# Reading the interface between a minibinder and a DUF427 protein

The surface covered by this 63-residue minibinder lay along a strand of its target, a bacterial DUF427 domain-containing protein. Around that strand were a helix bearing a tryptophan and loops offering both aromatic and charged side chains. All structures and binding effects described here were predicted, and none was measured.

Target sequence: MAEPPEWIRAAREQWHWRGHARPPFADEPAPGQTSVWDFPRPPQLAPDTREVIVRWGGLEVARTRRAVRVLETGHPPSFYLPWADVARHLLQPAQGGSFCEWKGPARYWSLVHGDQSLTNVAWSYPEPLASAEALADCVAFYPTDLSCTVDGQPVMPQPGGFYGGWITPELAGPFKGGPGSGGW

Starting binder: MSLLDGKEKLVVQTPDGKIFEYPVPKDTSLQEAFEEFIEKSNKEAFLKHFDGDNKIWLEEIKN

The predicted pose of the binder on its target:
């Protein structure tokens, strides 16, 4: 397995919450809910067989029962959808990216149809770190300007606009990204 | 002149909105630019804000 660079190891030493104990501000999960603060850090990949549909207006962007979720402390899961189940003709490379301490370098994508577009609405990890190899053939979407469902349940966006986690009813927060969540 | 070709900068945004900028030569890939930023910049300042993720892109430096 590839070992992470030293700067990543240093970054990981700053983690406050790792799923061993909930912070005092964590919501009490209702029956049938899961606290996102029980998710691990470093993250866990979890295959998901529920039906995931992503729509942009009247366009079906993706439909799959083969998503992989990334479960990480304080985050609603991000959903990674196999490229084989995505309408790739609607996606164009965008100029931006990111570098995740656990997943590695990401590339961004825009949705384009006719003269309509949504910039930087999706991301992928074409060359993920070894810990996230399962994501290499997948793409994930920010749900904010899309209609995303999991087994027909609507997805709400993770707050703040920076992170792209998918909030579904079985999750208890609070979620990273909102006002006052710095330092979490 | 060729030395006046638009130079680029890597822009790095952390989850809390902090911005870091790092000049790079034209035609530097996004990944190469980020790796150089990490190697040669004050990464301790960046790491205080990183929280495991960032957004990065290249912008042309304008006069």
């Amino acid at each position: 397995m590839a070992e992470p660079p030293e700067w990543i190891r240093a970054a990981r030493e700053q983690w406050h919450w790792r799923g061993h104990a909930r912070p005092p501000f964590a919501d009490e999960p209702a029956p049938g809910q899961t606290s996102v603060w029980d998710f691990p850090r470093p993250p866990q990949l979890a295959p998901d067989t529920r039906e995931v549909i992503v729509r942009w207006g009247g366009l079906e962007v993706a439909r799959t029962r083969r998503a992989v979720r990334v479960l990480e402390t304080g985050h609603p899961p991000s959903f990674y959808l196999p490229w084989a189940d995505v309408a790739r003709h609607l996606l164009q490379p965008a100029q931006g990216g990111s570098f995740c301490e656990w997943k590695g370098p990401a590339r961004y994508w825009s949705l384009v149809h006719g003269d309509q577009s949504l910039t930087n609405v999706a991301w992928s990890y074409p060359e993920p770190l070894a810990s996230a190899e399962a994501l290499a053939d997948c793409v994930a979407f920010y749900p904010t300007d899309l209609s995303c469902t999991v087994d027909g349940q609507p997805v709400m966006p993770q707050p703040g606009g920076f992170y792209g986690g998918w909030i579904t009813p079985e999750l208890a927060g609070p979620f990273k990204g909102g006002p006052g969540s710095g330092g979490w | 002149m060729s030395l006046l070709d638009g130079k680029e900068k890597l822009v790095v945004q952390t989850p809390d909105g902090k911005i870091f900028e790092y000049p790079v030569p034209k035609d530097t890939s996004l990944q190469e630019a980020f790796e150089e930023f990490i190697e040669k910049s004050n990464k301790e300042a960046f790491l205080k804000h990183f929280d495991g993720d960032n957004k990065i892109w290249l912008e042309e430096i304008k006069n």

At the outset, binder residues G52 to I56, comprising part of the third strand and the loop position before it, ran alongside target residues G97 to E101. The binder's F34, I38, L47 and F50 gathered around the target's W7, while its P15 and K55 leaned on the target's F162. Each variant was made from the best design so far, the incumbent, and compared with it.

## 1. F50->I and D51->L

Both mutations fell in the loop before the binder's third strand. F50 had rested against target W7, A11 and E101, while D51 had formed salt bridges with target R41 and K176 and hydrogen bonds to R41 and Y163. The predicted effect of the pair on binding was detrimental, and the starting design was kept.

The variant could not be placed reliably on the target. Losing either the aromatic ring or the charge pairing could have been responsible.

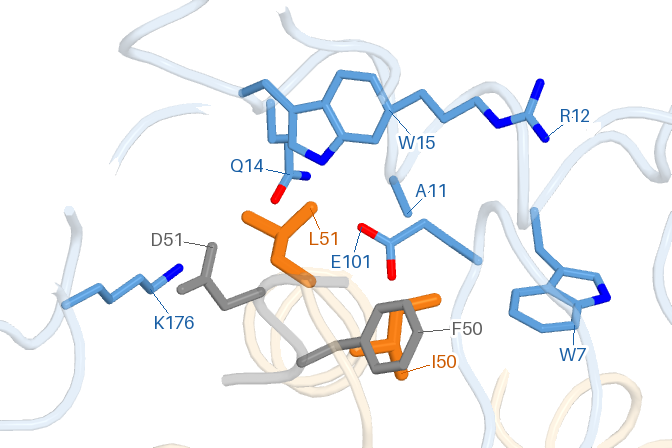
Binder mutations F50->I and D51->L, with old side chains in gray, new ones in orange, and target residues including W7, A11, E101 and K176 in blue. Only one of the repeated predictions is pictured each time, with dashes for its possible hydrogen bonds; the description keeps to bonds found in a majority of the models.

## 2. I38->Q and G52->L

I38, in the binder's first helix, had touched target W7, and the loop residue G52 had shared a backbone hydrogen bond with target E101. Set against the incumbent, this variant was predicted to bind more weakly, and it was dropped.

No trustworthy binding arrangement emerged. Glutamine may have been too polar beside the tryptophan, or leucine may have strained a loop that relied on glycine's small size and conformational freedom.

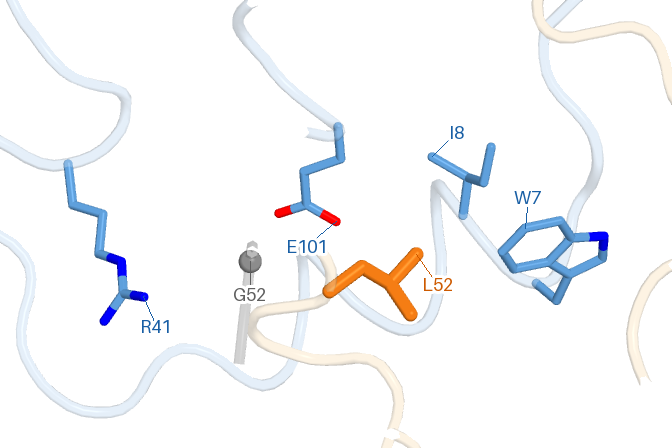
Binder mutation G52->L, with target W7, I8, R41 and E101.

## 3. D53->E

D53, in the binder's third strand, had lain against target C100. The variant's computed binding was on par with that of the incumbent, which stayed.

The longer glutamate kept C100, reached target Y163 and made a salt bridge with target K103. Binder N54 gained a backbone hydrogen bond with target F99, but binder D51 lost its hydrogen bond to Y163 and binder I56 left target S98. These gains and losses may have cancelled.

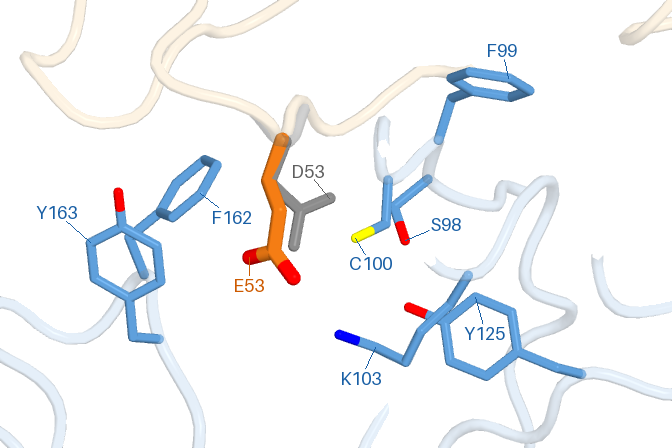
Binder mutation D53->E among target residues including C100, K103, F162 and Y163.

## 4. N54->V

Next along the binder strand, N54 had touched target F99 and hydrogen-bonded to its backbone through the side chain. N54->V rendered the binder more potent in the prediction, and this variant became the incumbent.

Valine still touched F99 and now paired with it backbone to backbone. Binder D53 gained target F162 and Y163, while the backbone of binder D51 lost its bond to target R41. Beta-branched residues favor an extended conformation, so valine plausibly steadied the strand. The backbone bond alone seemed insufficient, since it had also appeared in variant 3.

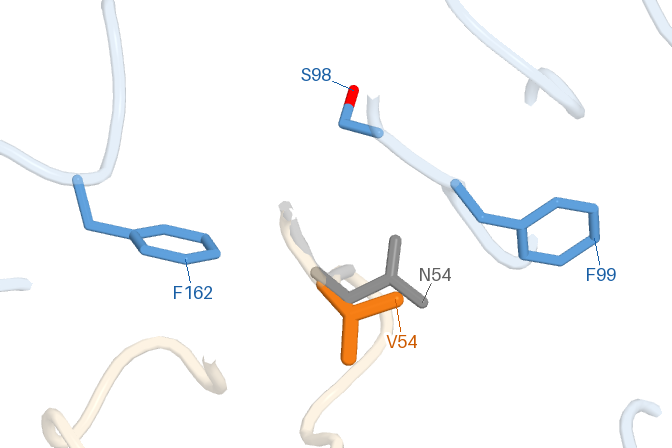
Binder mutation N54->V beside target S98, F99 and F162.

## 5. V54->D

The newly installed valine, which lay against target F99 and paired with its backbone, was changed to aspartate. With V54->D, the binder was expected to bind far less tightly, so valine remained.

There was no dependable complex to inspect. Aspartate is a poor strand former, and shielding its charge from water beside a phenylalanine would probably have been costly.

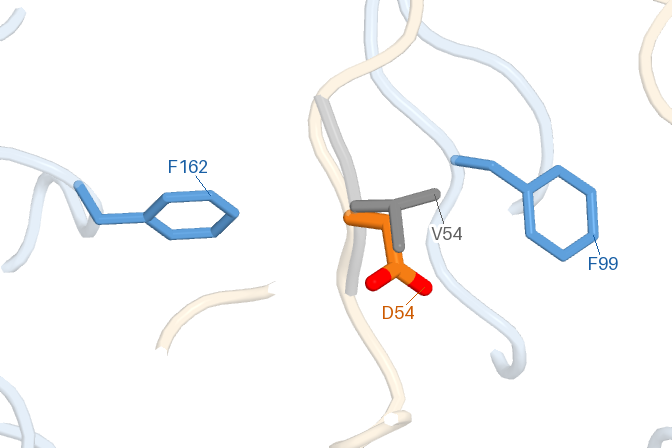
Binder mutation V54->D beside target F99 and F162.

## 6. P15->A

P15, in a binder loop, had sat against the target's aromatic pair, F162 and Y163. The modelled effect of P15->A on binding was favorable, and alanine was carried forward.

Alanine touched the same residues, and the backbone of binder D51 regained its hydrogen bond to target R41. Removing proline's constraint may have let the loop settle more comfortably, although the local contacts did not explain the gain.

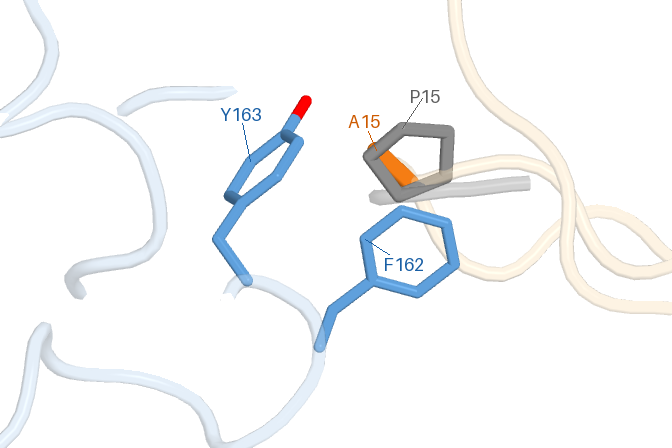
Binder mutation P15->A with target F162 and Y163.

## 7. T14->M and G52->V

T14, in the binder's first strand, had only grazed target F162, whereas G52 had bonded to the backbone of target E101. Compared with the incumbent, the variant was predicted to bind much more weakly and was discarded.

Its position on the target was uncertain. Both replacements of G52 so far had accompanied a loss, suggesting that the loop needed glycine, but each had come with another mutation.

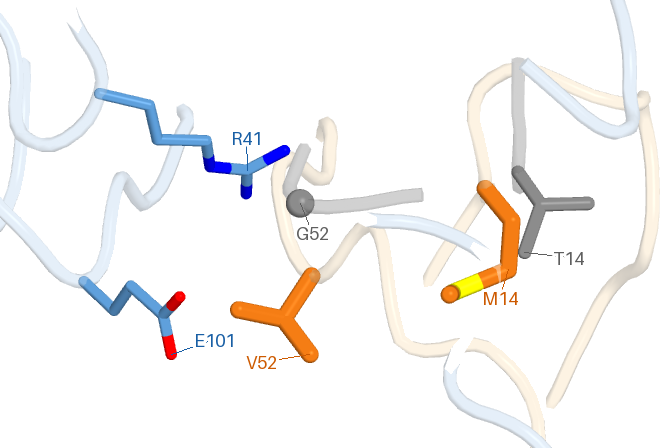
The binder variant carrying G52->V and T14->M, with target R41 and E101.

## 8. I38->M and I56->L

Binder I38 had contacted target W7 from the first helix. I56, in the third strand, had touched target G97 and S98 and shared a backbone hydrogen bond with G97. The variant's predicted binding was stronger than the incumbent's, and both mutations were retained.

Methionine stayed on W7, while leucine kept S98 and the backbone bond but no longer nestled against G97. Either hydrophobic replacement might have fitted better. The contacts offered no clear reason, and neither mutation could be credited alone.

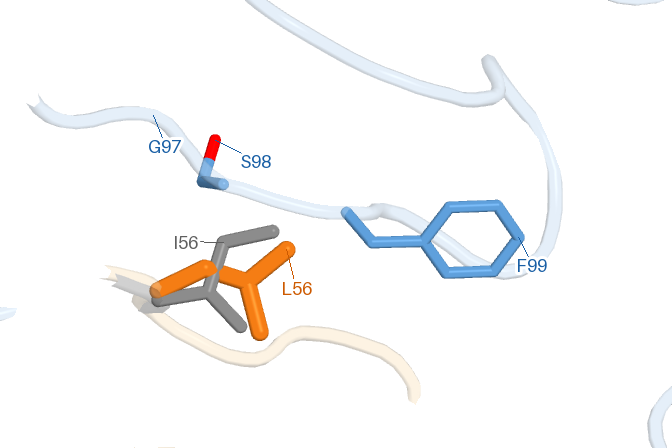
Binder mutation I56->L alongside target G97, S98 and F99.

## 9. D53->E

This strand mutation now arose in a binder carrying A15, M38, V54 and L56, where D53 touched target C100, F162 and Y163. D53->E made the binder more potent in the model, and glutamate joined the incumbent.

E53 kept C100 and F162 but lost Y163, with no salt bridge to target K103, and binder D51 again lost its backbone bond to target R41. These contacts did not account for the improvement. Since the same mutation had been neutral earlier, its value apparently depended on the surrounding sequence.

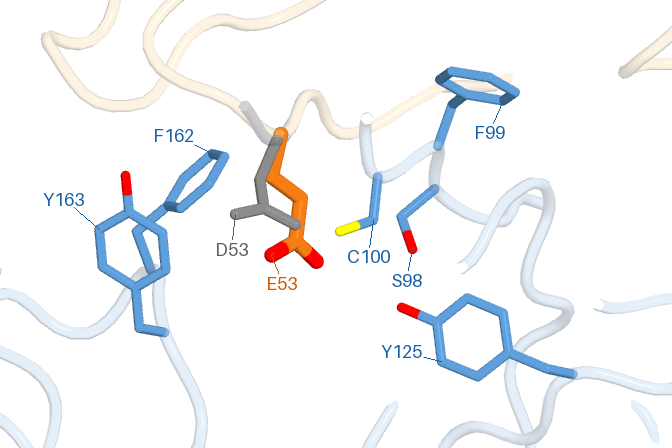
Binder mutation D53->E with target residues including F99, C100, F162 and Y163.

## 10. Q13->K and Q31->F

Q13, in the binder's first strand, had just brushed target F162. Q31, in its first helix, had touched target P105 and hydrogen-bonded to the backbone of target S98. The computed effect on binding was favorable, and both mutations were adopted.

K13 remained peripheral, while F31 spread across target S98, P105 and A106. Binder K55 gained a hydrogen bond to the F162 backbone and binder L56 settled against target G97, though binder V54 kept only its backbone bond with target F99. The broad phenyl ring seemed the likelier contributor, but it was never tested alone.

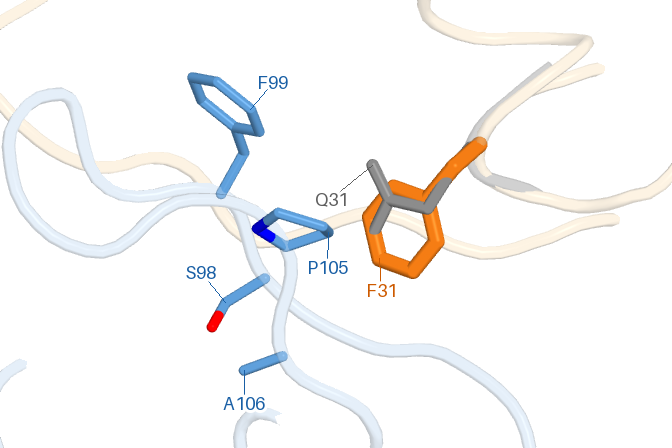
Binder mutation Q31->F with target S98, F99, P105 and A106.

## 11. V54->T

By now, the binder's strand residue V54 engaged target F99 only through backbone pairing. The threonine variant and the incumbent were predicted to bind about equally, so valine stayed.

Threonine preserved the pairing, although binder F31 drew away from target S98 and binder L56 eased off target G97. Threonine shares valine's branched shape, which asparagine and aspartate lack, supporting the idea that strand preference mattered here.

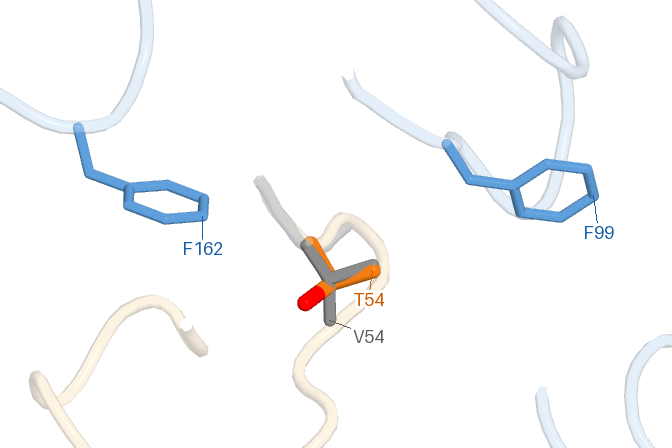
Binder mutation V54->T beside target F99 and F162.

## 12. K13->E

This mutation reversed the charge of binder K13, a first-strand residue in glancing contact with target F162. Modelled binding was comparable to the incumbent's, and lysine was kept.

Glutamate was equally marginal to the interface, and binder K55 lost its hydrogen bond to the F162 backbone. Neither that bond nor the charge at position 13 appeared to matter much.

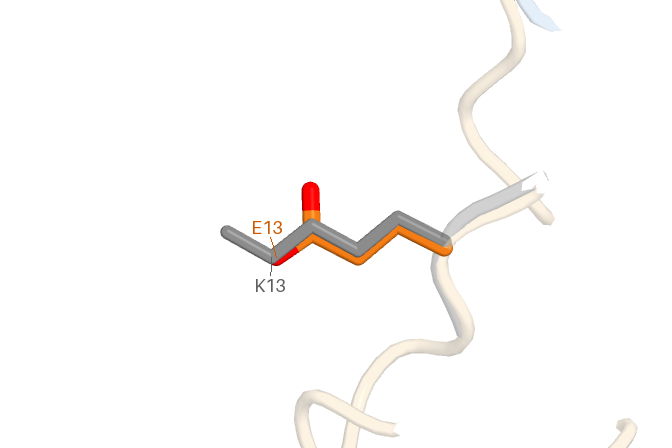
Binder mutation K13->E, with no target residue near enough to be drawn.

## 13. M38->P

M38 had leaned on target W7 from within the binder's first helix. With M38->P, the binder was expected to bind less tightly, and methionine remained.

Proline still reached W7, but the backbone of binder D51 lost a hydrogen bond to target Y163. Proline lacks the amide hydrogen used in helical bonding, so it probably disturbed the helix even while preserving the local contact.

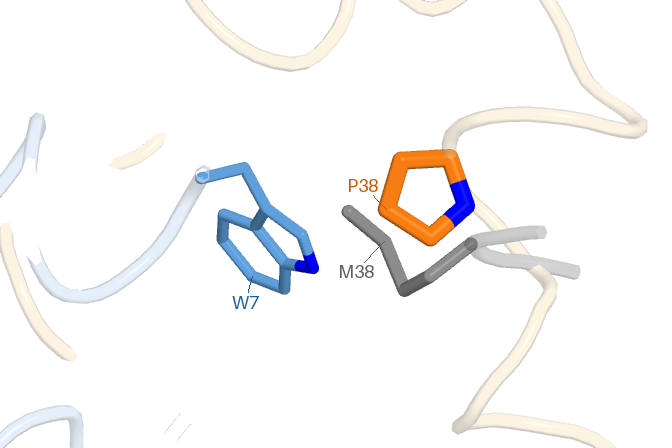
Binder mutation M38->P next to target W7.

## 14. F34->S and D51->I

F34, in the binder's first helix, had bridged target W7 and F99. The binder's loop residue D51 by now made a salt bridge with target K176, bonded through its own backbone to target Y163 and K176, touched target G182 and hydrogen-bonded to the backbone of target G183. Together the mutations rendered the binder far less potent in the prediction, and neither was kept.

No convincing placement was found. Serine would have removed much of the hydrophobic bridge, and isoleucine could not have replaced the carboxylate's interactions, but their shares of the loss remained unknown.

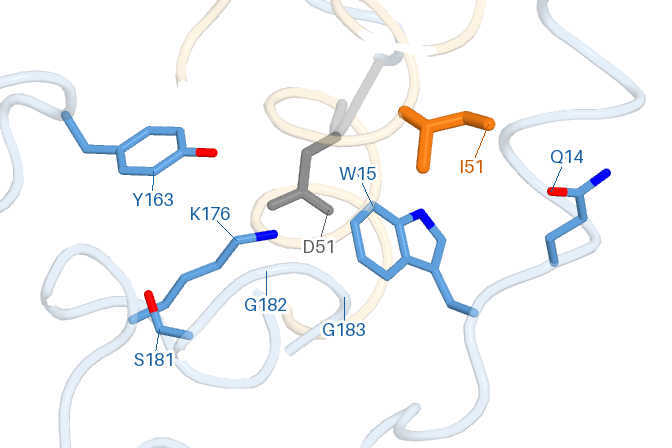
Binder mutation D51->I, with the variant laid onto the earlier design's pose, near target residues including Y163, K176, G182 and G183.

## 15. L56->F

In the binder's third strand, L56 had touched target G97 and S98 and paired with the G97 backbone. With L56->F, the binder was expected to bind about as tightly as before, so leucine stayed.

Phenylalanine kept those interactions and added target F99. Binder K55 gained a hydrogen bond to target Y142, while binder F31 lost S98. The site seemed to accommodate the larger ring without net benefit.

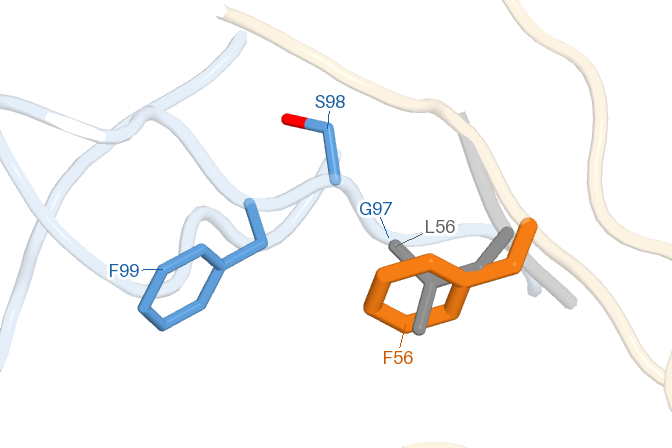
Binder mutation L56->F alongside target G97, S98 and F99.

## The final design and what this target wants

The best design overall was variant 10, carrying Q13->K, P15->A, Q31->F, I38->M, D53->E, N54->V and I56->L. It was predicted to bind far better than the starting design, and its interface was modelled with confidence.

Final binder: MSLLDGKEKLVVKTADGKIFEYPVPKDTSLFEAFEEFMEKSNKEAFLKHFDGEVKLWLEEIKN

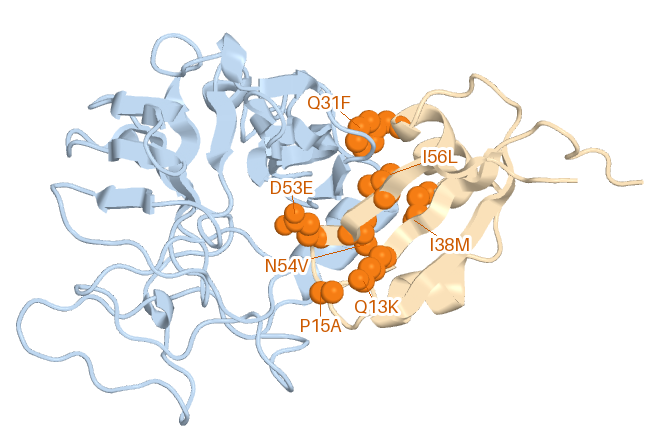
The whole final complex, with the target in pale blue, the binder in pale orange, and side chains that differ from the start as orange spheres.

The predictions favored a binder whose backbone at positions 52, 54 and 56 paired with target E101, F99 and G97, respectively. Binder position 54 did best with an uncharged, beta-branched residue, either valine or threonine, and position 56 accepted leucine or phenylalanine. Glutamate at 53 helped only in the later sequence.

Around that strand, the favored designs covered target W7 with the binder's hydrophobic F34, M38, L47 and F50. They placed a small alanine at binder position 15 against target F162 and Y163, and the best laid phenylalanine at 31 over target P105 and A106. They also retained the binder's G52 and its acidic D51, which paired with target K176. Either charge was tolerated at binder position 13.

The predictions argued most directly against aspartate at binder position 54 and proline at 38. They also disfavored variants that replaced F34, F50, D51 or G52, although those warnings, like the support for F31, rested on paired mutations.